A phenylalanine in a loop of the target, a type II toxin-antitoxin system RelE/ParE family toxin from Spirochaetota, made a distinctive landmark for a nanobody. The surrounding site mixed greasy side chains with lysines and arginines. All structures and binding effects here were predictions from computer-generated interfaces, and none was measured.

The target: MDILYSEKAVKSMKKIAKGDKKSAQKIIEAIENYANNPNGAFDIKALKGNFGFFKRIRVGNYRIIFDENINVINIYDIKHRQEIYND

The starting nanobody, numbered sequentially along its chain: QVQLVESGGGVVQPGRSLRLSCAASGSIDDILVMGWYRQAPGKQRELVASILVGGGGTNYADSVKGRFTISRDNSKNTMYLQMNSLKPEDTAVYYCYALVLGSSYDDDDELYDYWGQGTQVTVSS

Computed backbone of the complex, before any changes:
Amino acid sequence: MDILYSEKAVKSMKKIAKGDKKSAQKIIEAIENYANNPNGAFDIKALKGNFGFFKRIRVGNYRIIFDENINVINIYDIKHRQEIYND
Amino acid sequence: QVQLVESGGGVVQPGRSLRLSCAASGSIDDILVMGWYRQAPGKQRELVASILVGGGGTNYADSVKGRFTISRDNSKNTMYLQMNSLKPEDTAVYYCYALVLGSSYDDDDELYDYWGQGTQVTVSS
């Protein structure tokens, strides 16, 4: 499958790579492994909404927000677990 | 919370053009998709066009393909619908729509729908 990154996803990856290089490498690997074999062992969840079929893959403290069609995976964003504010 | 404000509706003759605008404000960093829906009197609300935030793709209803163009200006957080070759069948209230990724602490992500209040487009002789 071909991989397309949104501008936001590229910006997020650059920020992660500067501050947490090991996580950035794991995230890239997870995206590429999913694109090569989407039936593999991934922490995937479908996101329910009024529009589209978005999914997320969890990698460490990050989650990759994406959708896919027959030959393309679209990476929308890569988010860190919410910054901690006690509730 | 995302607020959506439409503008650009009006009354025009068939064959003319209109450009709708939708300004997004609030927690806009988590918008995944923006789009336009429309609802004619006595009909269900239908998708007209959508655009993936940050590039990638657009989608159009068959009835507007080739006539309508959706676009977005990231610097202004504004979405546009250029409506060319308008027909009486395009008469409707047009609603700006945003699909927003919400997250709770340590929980799964959820998707939320946000709607504008609508702008009237009337195409008549």

That landmark was Phe51, and the binder's Val33, Ser50, Tyr97 and Leu99 gathered around it. Nearby lay the target's Phe54, while aspartates in the binder's CDR1 and CDR3 loops paired with basic target residues. Each candidate was built on the current lead, initially this starting design, and compared with it.

The first candidate combined Leu52Ile in CDR2 with Ser103Phe in CDR3, and predicted binding was essentially unaltered. Isoleucine rested on the target's Tyr76 just as leucine had. The new ring settled against the target's Arg63, Ile84 and Tyr85, but the binder's Tyr105 lost its packing on Ile84, so gains and losses may have cancelled. Neither change was kept.

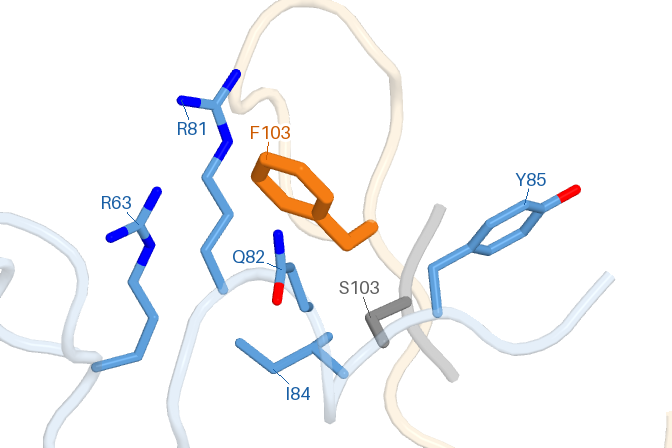
Ser103Phe near the target's Arg63, Ile84 and Tyr85, with the old side chain gray, the new one orange and target residues blue. These views use one predicted model apiece and draw its polar contacts as dashes; the text counts only contacts that most of the models share.

With Asp29Asn, Leu52Phe and Asp113Asn, the binder was expected to engage less well. The original residues had touched the target's Lys8, Tyr76 and Asn50, respectively. This candidate could not be placed reliably, leaving the responsible change unknown.

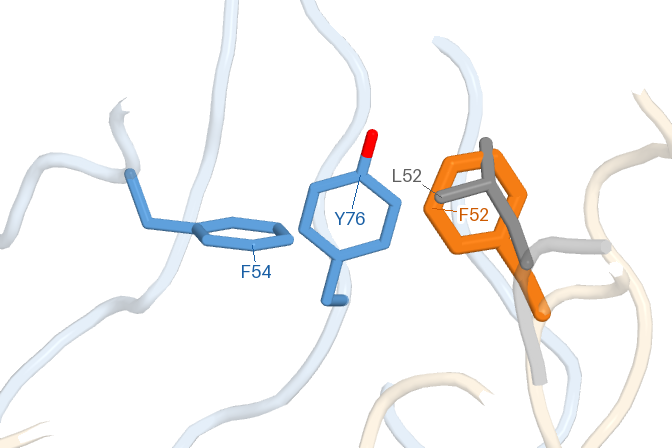
Leu52Phe beside the target's Phe54 and Tyr76.

Leu111Tyr in CDR3, set against the current lead, came out weaker in the prediction. Leucine had nestled among the target's Leu47, Lys48 and Phe54. A larger ring may not have fitted there, though no trustworthy pose emerged to show it.

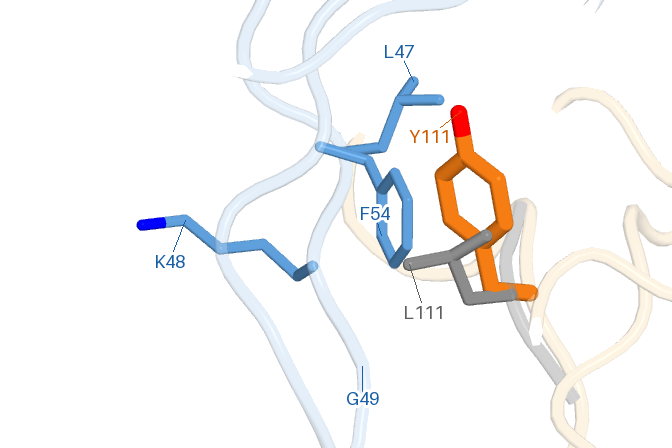
Leu111Tyr, laid onto the earlier pose, with the target's Leu47, Lys48, Gly49 and Phe54.

Following Asp29Pro, Asp109Lys and Asp113Glu, computed binding stayed about level. The binder lost a hydrogen bond to the target's Lys8 and a salt bridge to Arg63, while Glu113 spread over the target's Gly49, Asn50 and Phe54. The whole pose differed, which made the trade hard to interpret, and the lead stood.

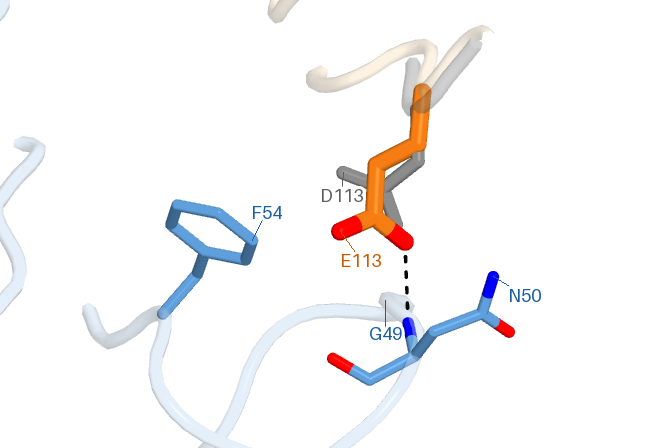
Asp113Glu by the target's Gly49, Asn50 and Phe54, with the old binder laid onto the new pose.

Gly54Phe in CDR2 was predicted to enhance engagement greatly. Glycine had offered only a backbone hydrogen bond to the target's Glu7. Phenylalanine lay across Leu4, Tyr5, Ser6, Asn74, Ile75 and Tyr76, a patch formed mostly by target strands, and burying that surface probably explained the gain. This became the current lead, with a Phe54 on each side of the interface.

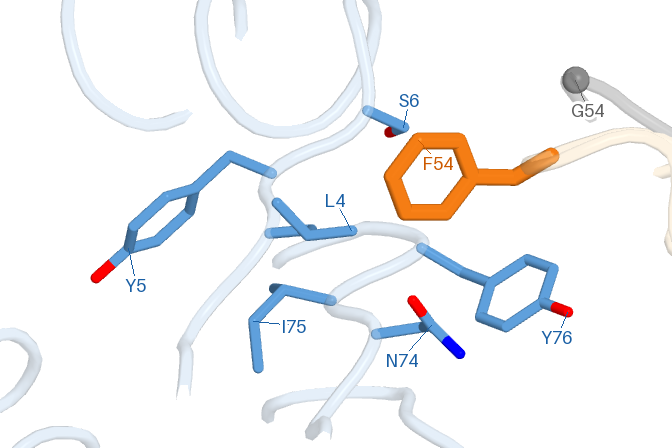
Gly54Phe with the target's Leu4 to Ser6 and Asn74 to Tyr76, the old binder laid onto the new pose.

The next candidate, Asp29Ser with Phe54Gly, was modelled as far weaker than the lead and had no dependable pose. Removing the ring from the strand patch was the likely cause, though the binder's Asp29, which had bonded to the target's Lys8, changed too.

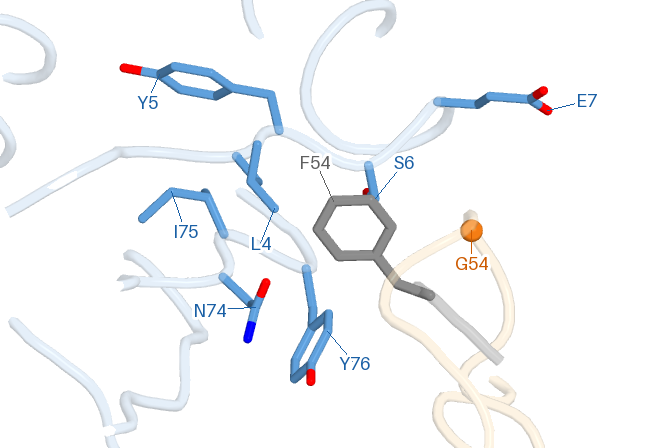
Phe54Gly beside the target's Leu4 to Glu7 and Asn74 to Tyr76.

After Phe54Asn, Tyr97Val and Asp108Trp, predicted binding fell sharply. In a shifted pose, asparagine reached only Ser6 and Tyr76 of the target's patch. Valine lost tyrosine's hydrogen bond to the target's Asn50, and tryptophan traded a salt bridge with Lys45 for packing around Arg58, Arg63 and Arg81. Any of these could have contributed.

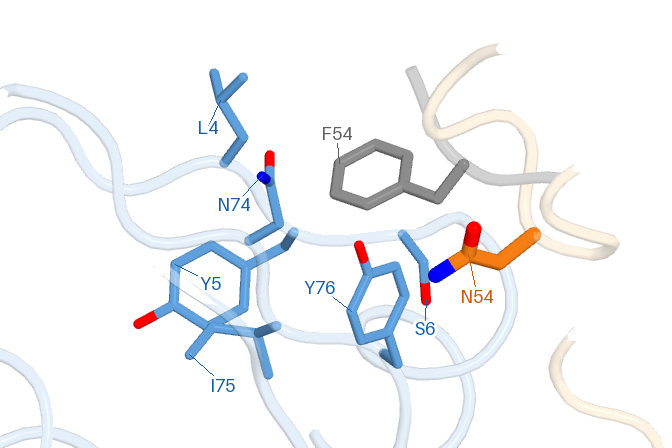
Phe54Asn with the target's Leu4 to Ser6 and Asn74 to Tyr76.

Taking on Asp107Trp and Asp108Lys in CDR3 was expected to impair engagement. The aspartates had formed salt bridges with the target's Arg58, Arg81 and Lys45. Tryptophan leaned on the arginines instead, and lysine found no lasting partner. Bulk and positive charge together seemed a poor match for this basic surface.

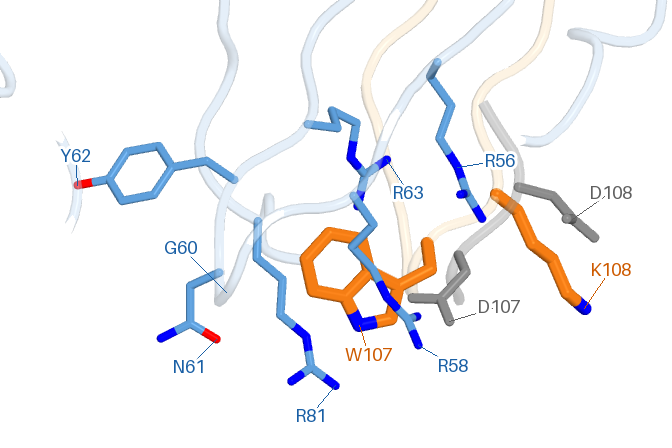
Asp107Trp and Asp108Lys near the target's Arg56, Arg58, Arg63 and Arg81.

Leu99Tyr in CDR3 versus the current lead: far weaker, by prediction. Tyrosine kept leucine's contacts with the target's Asn50, Phe51 and Phe54 and added hydrogen bonds to that loop's backbone. The binder's Phe54 slipped off the target's Ile75, but the contacts did not explain so large a drop.

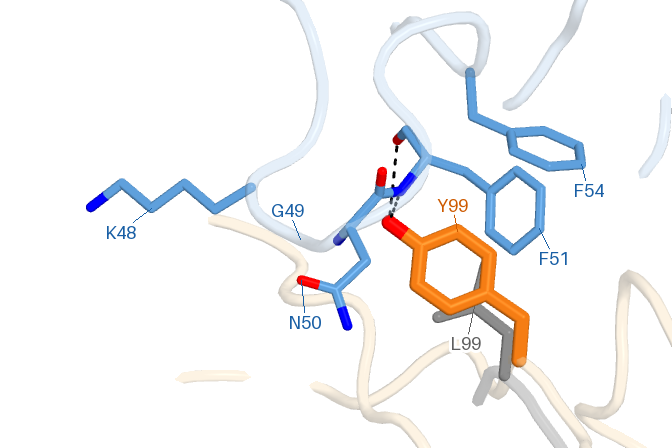
Leu99Tyr beside the target's Lys48 to Phe51 and Phe54.

Following Phe54Met, modelled binding was about the same. Methionine covered the same strand patch, suggesting that a large hydrophobic side chain sufficed even without a ring. The binder's Asp30 lost its salt bridge to the target's Lys79, and phenylalanine stayed in the lead.

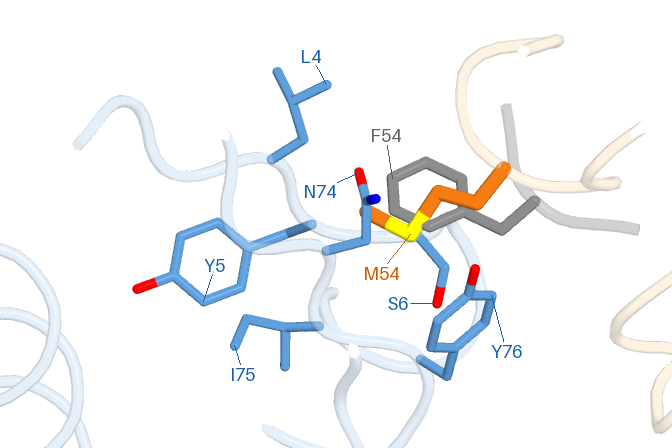
Phe54Met with the target's Leu4 to Ser6 and Asn74 to Tyr76.

With Phe54Gln, engagement was expected to suffer badly, and no convincing pose was found. Glutamine is close to methionine in size but ends in a polar amide, which is costly to bury. The comparison suggested that the patch needed greasiness as well as reach.

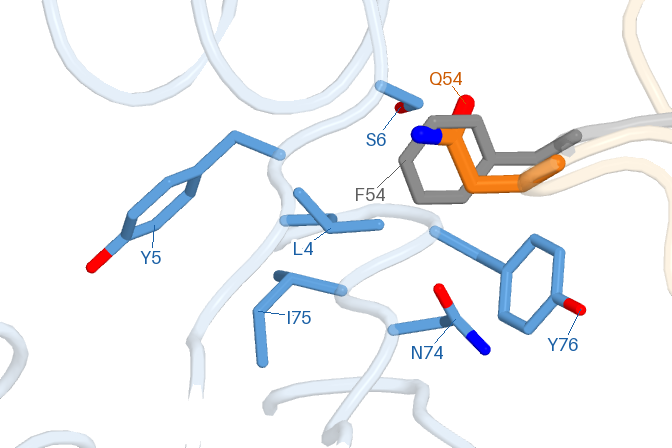
Phe54Gln with the target's Leu4 to Ser6 and Asn74 to Tyr76.

Ser50Ile in CDR2 was computed to be roughly equivalent to the lead. Both side chains touched the target's Phe51, so the extra bulk found no new partner, and the binder's Leu99 lost contact with the target's Asn50. Serine stayed.

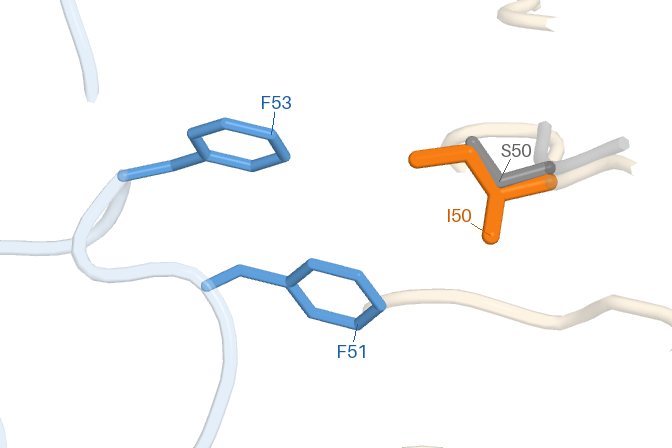
Ser50Ile beside the target's Phe51 and Phe53.

After Asp107Tyr, predicted binding was reduced. Aspartate had paired with the target's Arg58 and Arg81, whereas tyrosine packed against Gln82 and hydrogen-bonded to it. Given the earlier tryptophan, a bulky aromatic may have been awkward at this position.

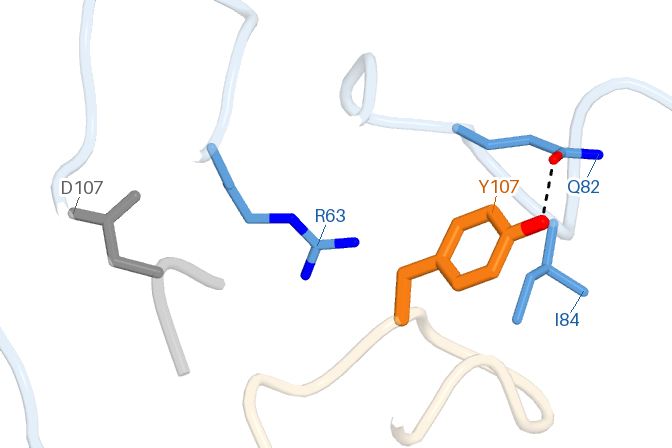
Asp107Tyr near the target's Arg63, Gln82 and Ile84, with the old binder laid onto the new pose.

Leu32Gln in CDR1 was expected to impair engagement severely. Leucine had packed against the target's Phe54 and Tyr76. An amide probably suited those rings poorly, although the candidate's pose was too uncertain to confirm it.

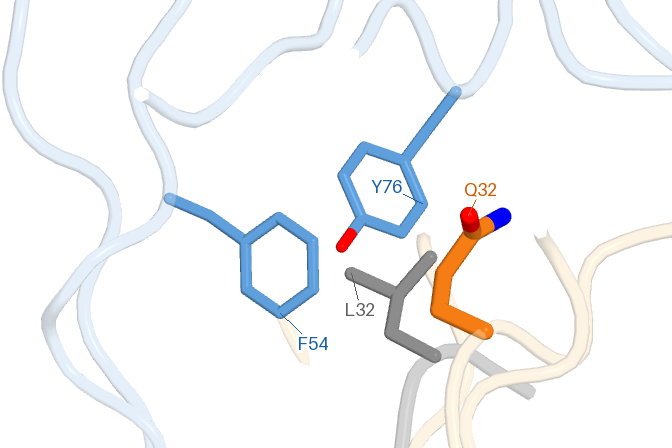
Leu32Gln with the target's Phe54 and Tyr76.

Leu52Lys with Asp109Val, compared with the lead, was predicted to be far stronger. Lysine kept leucine's packing on the target's Phe53 and added a salt bridge to Asp67, an acidic spot in a largely basic site. Valine gave up a salt bridge to the target's Arg63 but still packed there and on Leu47, and it also reached Arg56 and Ile84. Neither change was tested alone, and both entered the new lead.

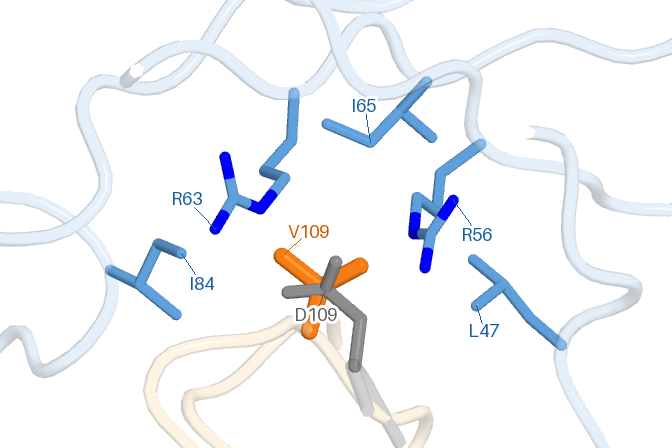
Asp109Val among the target's Leu47, Arg56, Arg63, Ile65 and Ile84.

When Leu99Tyr was applied to this lead, computed binding was reduced. Tyrosine retained the packing on the target's Phe51 and Phe54, touched Gly49 and hydrogen-bonded to the backbone of Lys48. Again, the added contacts did not account for the result.

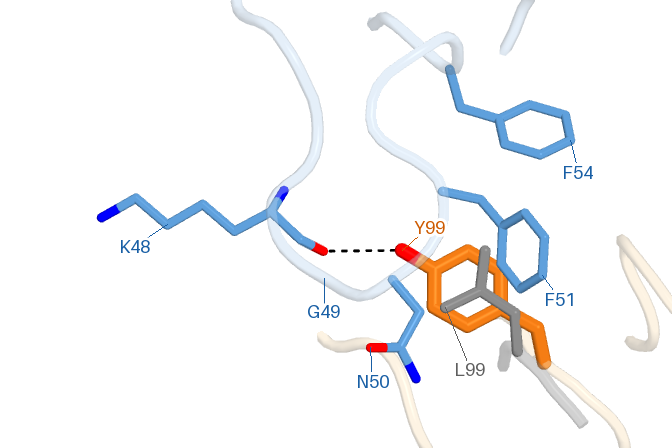
Leu99Tyr with the target's Lys48 to Phe51 and Phe54.

With Asp107Gly, engagement was expected to be preserved. Glycine lost the salt bridge to the target's Arg81 and a backbone hydrogen bond to Arg63, and only grazed both residues. The charge thus looked dispensable in this lead, pointing to bulk as the earlier problem. Aspartate was retained.

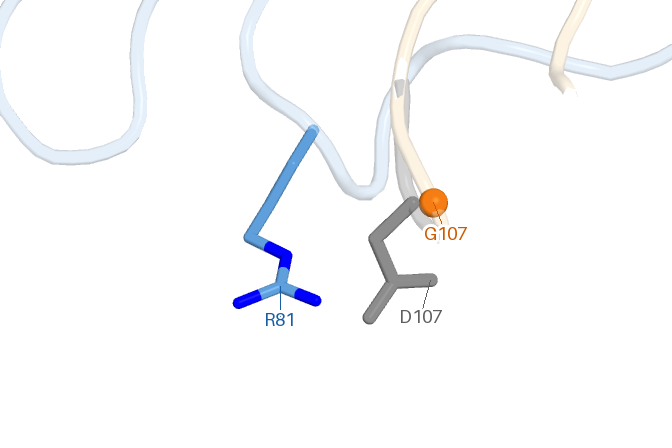
Asp107Gly beside the target's Arg81.

The CDR3 combination of Leu99Tyr, Glu110Asp and Leu111Ala was modelled as stronger than the lead. Tyrosine hydrogen-bonded to the backbone of the target's Lys48 and Phe51 while packing on Phe54. Asp110 bonded to the Lys48 backbone, where glutamate had made no stable contact. Alanine kept only Leu47, withdrawing from Lys48 and Phe54.

Since tyrosine alone had lowered predicted binding twice, its companions evidently mattered. Shrinking the binder's residue 111 may have made room for the ring, though Asp110's share could not be separated. All three changes were carried forward.

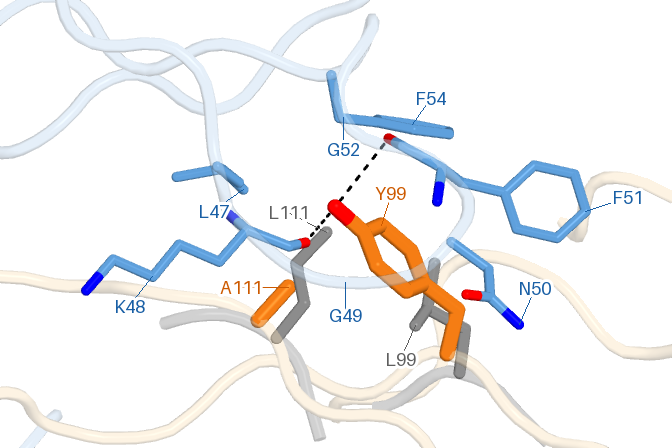
Leu99Tyr and Leu111Ala along the target's Leu47 to Gly52 and Phe54.

Following Ser104Thr and Asp110Trp, predicted binding was reduced. Where serine had hardly touched the target, threonine reached Lys79, His80 and Gln82. Tryptophan still packed on the target's Lys48 but lost the hydrogen bond to its backbone, and the binder's Leu32, Tyr37 and Ser50 also lost contacts. Those losses may have outweighed the gains, and the lead stood.

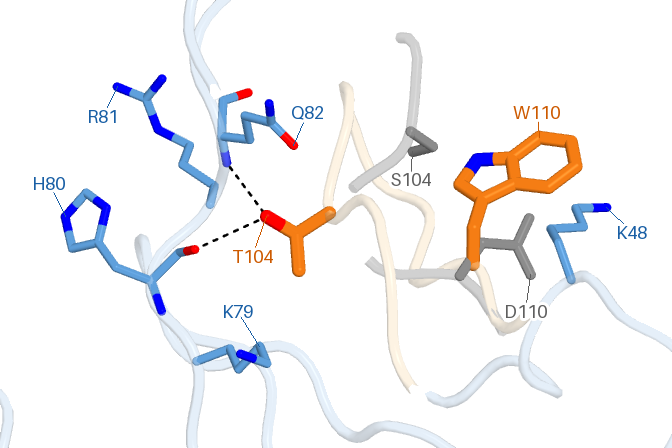
Ser104Thr and Asp110Trp with the target's Lys48 and Lys79 to Gln82, the old binder laid onto the new pose.

The best design overall carried Leu52Lys, Gly54Phe, Leu99Tyr, Asp109Val, Glu110Asp and Leu111Ala. It was predicted to bind far better than the start, with a confidently modelled interface.

Its sequence: QVQLVESGGGVVQPGRSLRLSCAASGSIDDILVMGWYRQAPGKQRELVASIKVFGGGTNYADSVKGRFTISRDNSKNTMYLQMNSLKPEDTAVYYCYAYVLGSSYDDDVDAYDYWGQGTQVTVSS

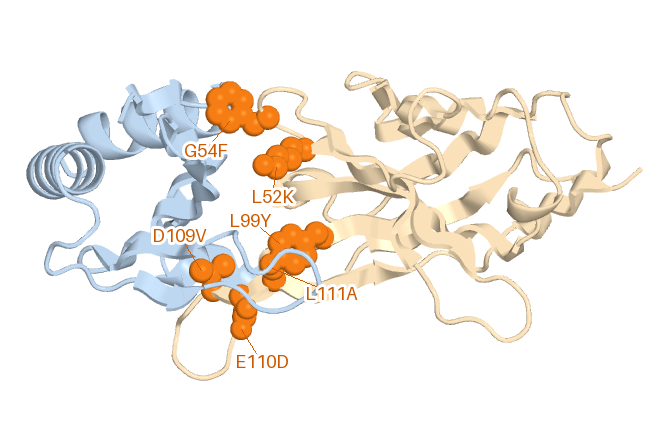
The final complex, with the target pale blue, the binder pale orange and side chains that differ from the start as orange spheres.

For this target, the predictions most clearly favored a large hydrophobic side chain, phenylalanine or methionine, at binder position 54, covering the target's Leu4 to Ser6 and Asn74 to Tyr76. They also favored leucine at binder position 32, against the target's Phe54 and Tyr76. Lysine at binder position 52, facing the target's Asp67, and valine at 109, near Arg63 and Ile84, were supported as a pair. Along the target's Phe51 loop, the binder's Tyr99 paid off only alongside Asp110 and Ala111. The binder's Asp30 and Asp108 supplied salt bridges to the surrounding basic residues, though neither was tested alone.

The predictions argued against glycine or polar amides at binder position 54, glutamine at 32, bulky aromatics at 107, tyrosine at 111, and tyrosine at 99 on its own. Overall, they favored covering the target's greasy patches and matching nearby charges, with neighboring binder side chains sized to fit together.